The target was the small ribosomal subunit protein bS16 from Geobacter sp. Its binding site comprised a helical face running from glutamate and leucine side chains to a glycine and a lysine, a second helical patch near the C terminus, and a few neighbouring residues.

Target sequence: MAIKIRLARAGAKKKPFYQVVVADCRCRRDGRFIENVGTYDPNKNPAVYNLEEGKTLEWLGKGAQPTDTVKQILKKVGIWEKFVSPAA

The starting binder was a 118-residue nanobody, numbered sequentially rather than by an antibody scheme: QLQLVESGGGLVQAGGSLRLSCTASGSSDLMGWFRQGPGKEREFVASISVSDGITYYADSVKGRFTISRDNAKNTLYLQMNSLKSEDTAVYYCAAWNRYRGRFTGFHWGKGTRVTVSS

Computed backbone of the complex, before any changes:
């Protein structure tokens, strides 16, 4: 299995803006991703995170591996806790 | 509401086999197994899509573990072969439902402990 959830840089020059994407790490280093699950804007104070919770949790349930940076984002927005905690 | 009951955990020697079961009280669209080892975060093991039977495996268990499901009994299985000490963990059954193509709920079992001794 080689599915990752990672950041893809967008935006201009020195103003980084990120898409949070699901991609197959074997086939596409800079190419197309499978699905966009959100955005991360570090230029805001506080930083703005905009993630599709349902899509993200589904990919995690299929075994997609978030990078360390994405995992930190998931923890900050509460998705990681919902993923690892029992429902009841 | 959906309840998940795991069974089949226990103590087994390295190289051995064990079969985990999980019975669900209702229907789901995706079922899977996750595990949490000592001092580690919960990690994906395997999952199966109920509607089309497509399976997903973590690389660390591929070729050794087999996920399957008995649709008539709403029972999920994990056949674990060639067990290693690294497989020692609490194994959790998980189930997910969708509504109109969107995920609507996450349900976890209480877990069953697997200990692999050398």
């Amino acid at each position: 299995m080689a599915i990752k959830i990672r950041l893809a840089r967008a935006g201009a020059k020195k103003k980084p803006f990120y898409q949070v994407v699901v991609a197959d790490c074997r086939c596409r280093r800079d190419g197309r991703f499978i699905e966009n699950v959100g955005t991360y804007d570090p230029n805001k104070n506080p930083a703005v995170y905009n993630l599709e919770e349902g899509k993200t949790l589904e990919w995690l349930g299929k075994g997609a591996q978030p990078t360390d940076t994405v995992k930190q984002i998931l923890k900050k927005v509460g998705i990681w806790e919902k993923f690892v905690s029992p429902a009841a | 509401q959906l309840q998940l009951v795991e069974s089949g955990g226990g103590l087994v020697q390295a190289g051995g086999s064990l079969r985990l079961s999980c019975t669900a009280s209702g229907s789901s669209d995706l079922m899977g197994w996750f595990r949490q080892g000592p001092g580690k975060e919960r990690e994906f093991v395997a999952s199966i899509s109920v509607s089309d039977g497509i399976t997903y495996y973590a690389d660390s268990v591929k070729g050794r573990f087999t996920i399957s499901r008995d649709n008539a009994k709403n029972t999920l299985y994990l056949q674990m072969n060639s067990l290693k000490s690294e497989d020692t963990a609490v194994y959790y059954c998980a189930a997910w439902n969708r509504y109109r193509g969107r995920f609507t709920g996450f349900h976890w079992g209480k877990g069953t402990r697997v200990t692999v001794s050398s």

All structures were predicted, and every binding outcome was computed from their interfaces rather than measured.

In the starting model, binder Leu30, Phe44 and Tyr56 gathered around target Lys62, while binder Phe34, Phe106 and Trp108 met target Phe83. Salt bridges joined binder Glu41 to target Lys71 and binder Arg98 to target Glu58. Each variant was compared with the best design up to that point, termed the baseline.

## Variant 1: S49D

Binder Ser49 had no stable contact with the target. Once S49D was introduced, the predicted interaction strengthened, and this variant became the baseline. The contacts did not explain the gain, since Asp49 lay near target Glu58, a like charge that would ordinarily repel it.

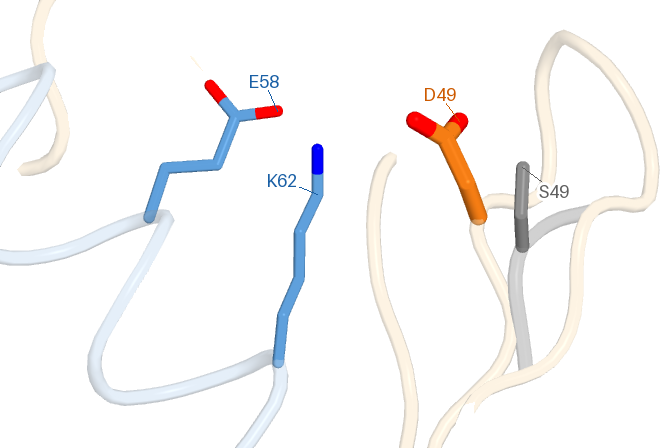
S49D is shown beside target Glu58 and Lys62, with the old side chain gray, the new one orange and target residues blue. These views use one predicted model apiece and draw its polar contacts as dashes; only those that persist from model to model count as bonds in the text.

## Variant 2: G105R

Binder Gly105 only grazed target Leu57 and Lys82. In the prediction, G105R seemed neutral for binding, and it was not retained. Arg105 rested against target Ala87 but also approached the positive charge of Lys82, so added packing and repulsion may have cancelled.

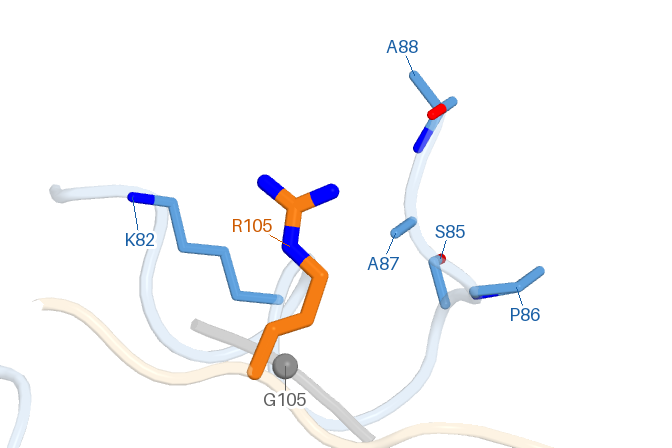
G105R is shown with target Lys82 and Ser85 through Ala88.

## Variant 3: T104S

T104S removed a methyl group from binder Thr104, which lightly brushed target Leu57 and Lys82. The target was predicted to find this binder an unchanged partner, and the baseline stood. Ser104 made no lasting contact, suggesting that the threonine's marginal contacts had contributed little.

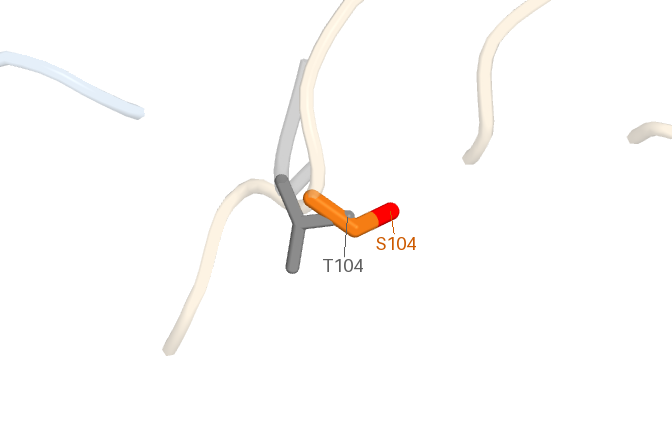
T104S is shown with the old binder laid onto the new pose and no target residue close enough to draw.

## Variant 4: F103H

Binder Phe103 lay against target Leu57. When F103H was introduced, predicted binding held steady, so phenylalanine was kept. His103 still met Leu57 and also touched and hydrogen-bonded to target Glu53, while binder Ser47 lost its bond to the target Gly61 backbone. The flat imidazole ring probably substituted adequately for the phenyl ring.

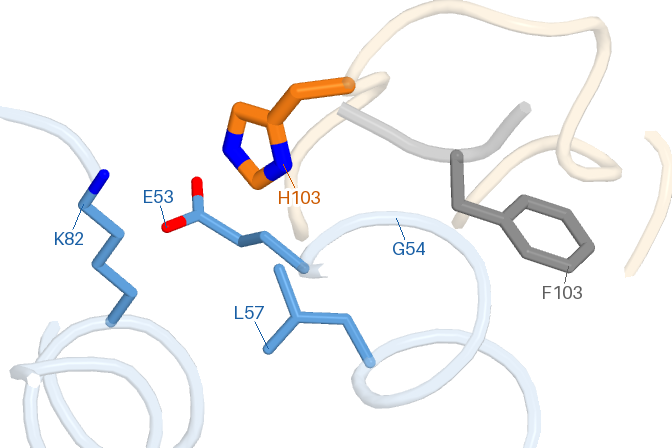
F103H is shown with target Glu53, Gly54, Leu57 and Lys82, the old binder overlaid on the new pose.

## Variant 5: L30R

In the baseline, binder Leu30 made only glancing contact with target Glu58 and Lys62. The computed expectation was that L30R weakened binding, and it was set aside. Arg30 packed against Glu58 and formed a salt bridge with it, but also came near Lys62. Repulsion from that lysine, or the cost of desolvating arginine, may have outweighed the new bridge.

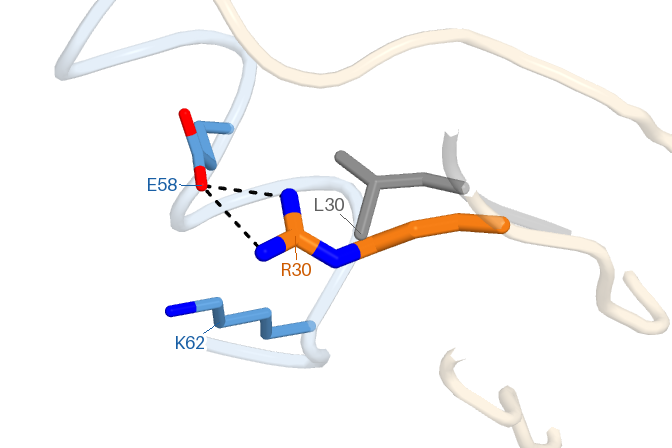
L30R is shown with target Glu58 and Lys62.

## Variant 6: T104M

T104M placed a longer, hydrophobic side chain at binder Thr104, on the fringe of target Leu57 and Lys82. The variant was modelled as likely on par with the baseline and was not adopted. Met104 found no steady partner, which, together with the serine result, suggested that this side chain mattered little to the interface.

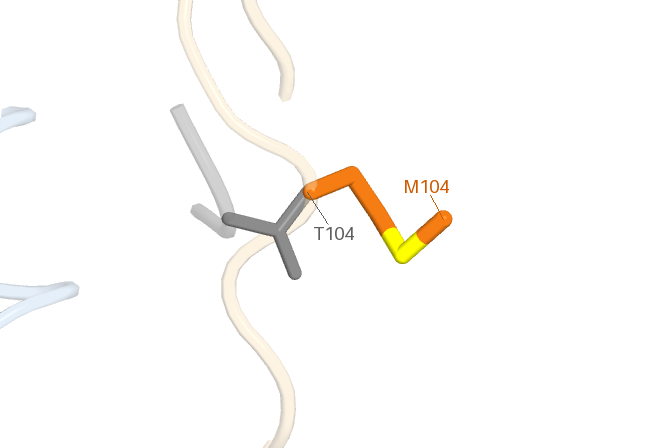
T104M is shown with the old binder superposed on the new pose and no target residue within drawing range.

## Variant 7: R102E

R102E reversed the charge of binder Arg102, which had no persistent target contact. Once it was introduced, the predicted interaction remained essentially unaltered, and arginine stayed. Glu102 likewise engaged nothing consistently, so the charge here was probably exposed to solvent.

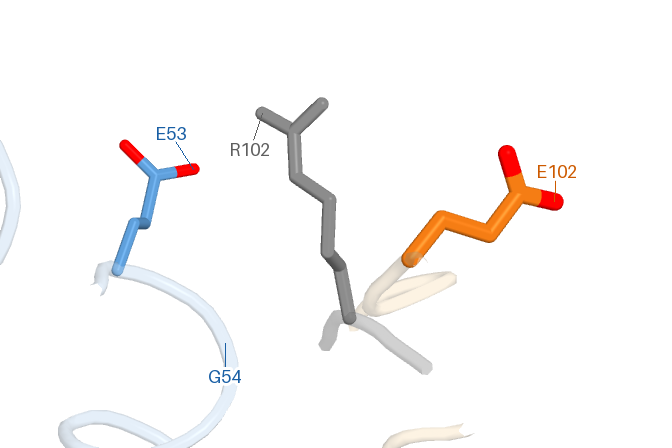
R102E is shown with target Glu53 and Gly54.

## Variant 8: F103Y

F103Y added a hydroxyl to binder Phe103, the ring resting on target Leu57. The mutation seemed to hurt predicted binding and was dropped. Tyr103 contacted target Gly54 and Leu57, but the pose shifted: binder Glu41 lost its salt bridge to target Lys71, and binder Phe106 left target Phe83. Unlike histidine, the longer tyrosine may have required a rearrangement that new contacts elsewhere could not repay.

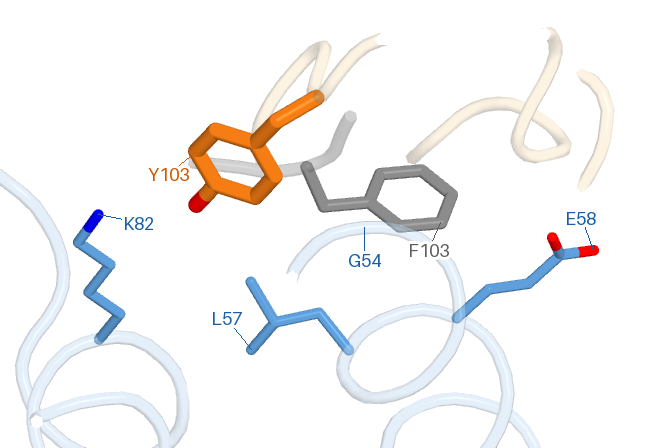
F103Y is shown with target Gly54, Leu57, Glu58 and Lys82.

## Variant 9: F103K

F103K exchanged the same binder ring on target Leu57 for a flexible, charged chain. With this mutation, the target was expected to find the binder a looser partner, and the baseline was kept. Lys103 held no stable contact. Taken together, the substitutions suggested that this position preferred a compact ring against Leu57.

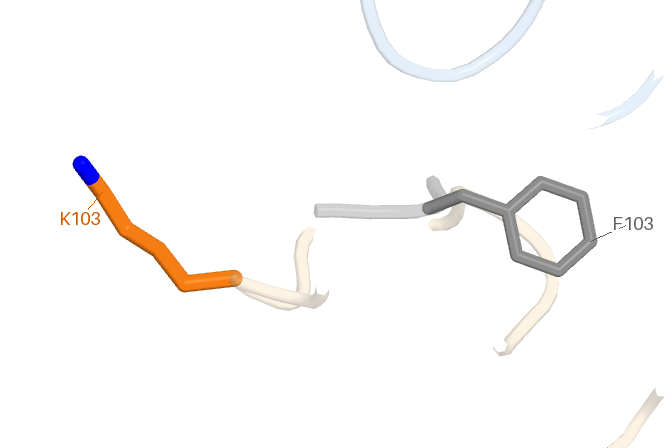
F103K is shown with the old binder laid onto the new pose and no target residue near enough to appear.

## Variant 10: G101S

Binder Gly101 did not consistently touch the target. When G101S was introduced into the baseline, predicted binding declined, so glycine was retained. Ser101 made no steady contact either, leaving no direct explanation. Glycine may have permitted a loop conformation less accessible to serine; elsewhere, binder Ser47 lost its hydrogen bond to target Gly61, although neutral variants had lost it too.

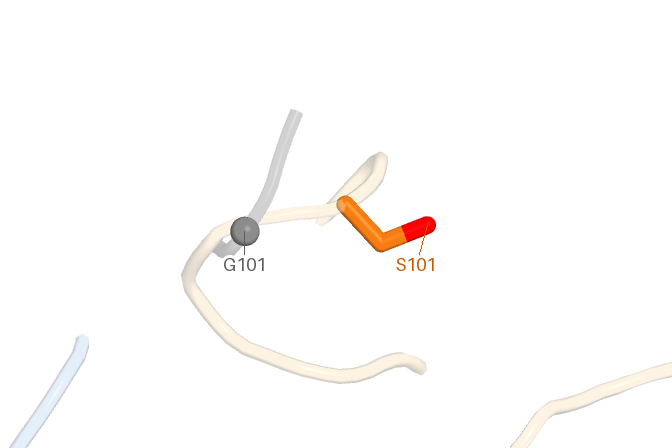
G101S is shown with the old binder overlaid on the new pose and no target residue close enough to draw.

## Variant 11: S47E

Binder Ser47 was hydrogen-bonded to the backbone of target Gly61. The prediction was that S47E greatly weakened binding, and it was discarded. The complex could not be modelled reliably, so no contacts could be assigned to Glu47. Because loss of this bond had been tolerated before, the likelier cause was a larger, charged side chain in a confined space.

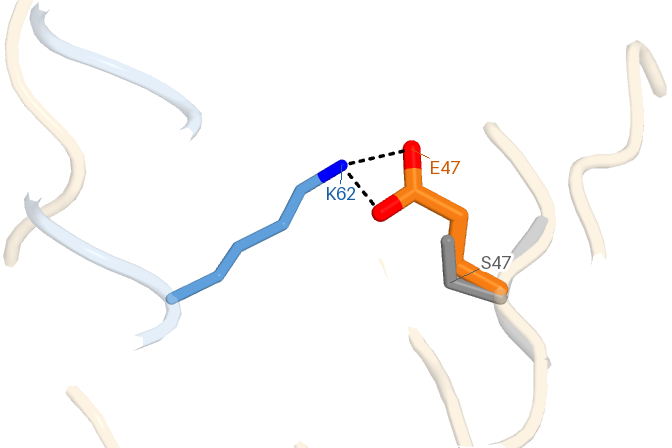
S47E is shown with target Lys62, the old binder superposed on the new pose.

## Variant 12: F106N

Binder Phe106 packed against target Leu57, Gly61 and Phe83 and shared a backbone hydrogen bond with Ala87. F106N was computed to bind about as well as the baseline and was not carried forward. Asn106 gave up Leu57 and Gly61 but kept the other contacts and hydrogen-bonded to the Phe83 backbone. That bond may have compensated, along with new salt bridges from binder Asp49 and Arg102 to target Lys62 and Glu52, respectively.

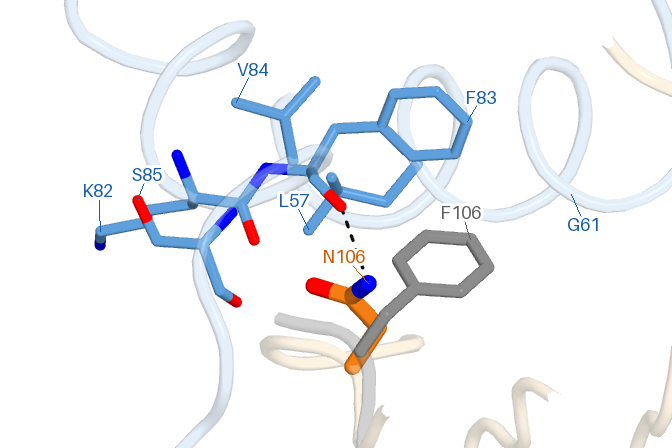
F106N is shown with target Leu57, Gly61 and Lys82 through Ser85.

## Variant 13: W96Y

Binder Trp96 sat against target Gly61. Once W96Y was introduced, the modelled interaction strengthened, and the mutation joined S49D in the baseline. Tyr96 hydrogen-bonded to the backbone of target Gly54 and packed along Leu57 and Glu58, while binder Asp49 gained a salt bridge to target Lys62. The smaller ring probably fitted this helical face better, with its hydroxyl providing a polar anchor.

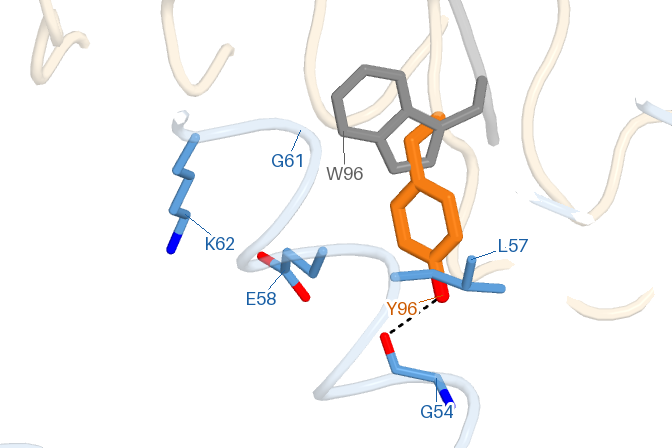
W96Y is shown with target Gly54, Leu57, Glu58, Gly61 and Lys62.

## Variant 14: G105R

G105R was next applied to the baseline containing Tyr96, in which binder Gly105 had no stable target contact. Here it seemed to help predicted binding and was retained. Arg105 packed against target Lys82, and the backbones of binder Arg102 and Phe106 gained hydrogen bonds to that residue, although the Asp49 salt bridge was lost. Since the same mutation had been neutral with Trp96, Tyr96 may have positioned the loop to engage Lys82 productively.

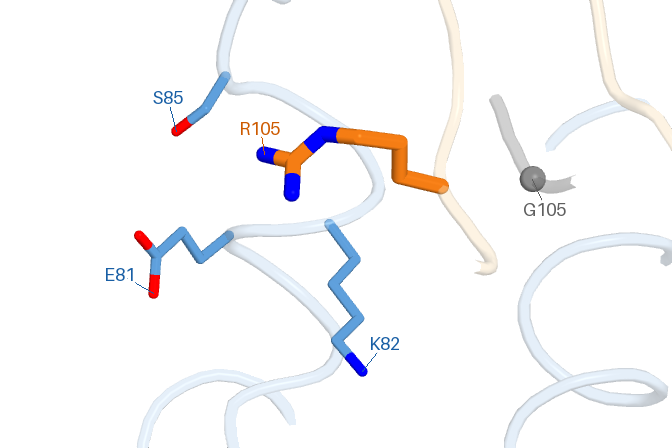
G105R is shown with target Glu81, Lys82 and Ser85.

## The resulting design and the target's preferences

The best design combined S49D, W96Y and G105R. It was predicted to bind far better than the start, with a confidently modelled interface.

Final sequence: QLQLVESGGGLVQAGGSLRLSCTASGSSDLMGWFRQGPGKEREFVASIDVSDGITYYADSVKGRFTISRDNAKNTLYLQMNSLKSEDTAVYYCAAYNRYRGRFTRFHWGKGTRVTVSS

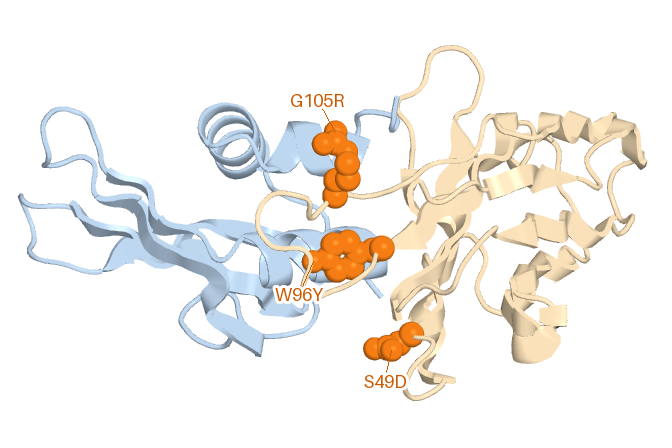
The final complex is shown with the target pale blue, the binder pale orange and the side chains changed from the start as orange spheres.

The predictions favored a binder that covered target Leu57, Gly61, Lys62 and Phe83 with largely aromatic side chains and hydrogen-bonded to exposed backbone. Binder Phe44, Tyr56 and Leu30 surrounded Lys62, and binder Phe34, Phe106 and Trp108 covered Phe83, although asparagine was tolerated at 106. Binder Glu41 and Arg98 supplied salt bridges to target Lys71 and Glu58.

Among the binder positions varied, the models preferred tyrosine at 96, arginine at 105 in the presence of that tyrosine, and, for unclear reasons, aspartate at 49. They also favored keeping a small serine at 47, glycine at 101 and phenylalanine or histidine at 103, whereas 102 and 104 accepted the substitutions tried. They argued against arginine at 30, serine at 101, tyrosine or lysine at 103 and, most strongly, glutamate at 47.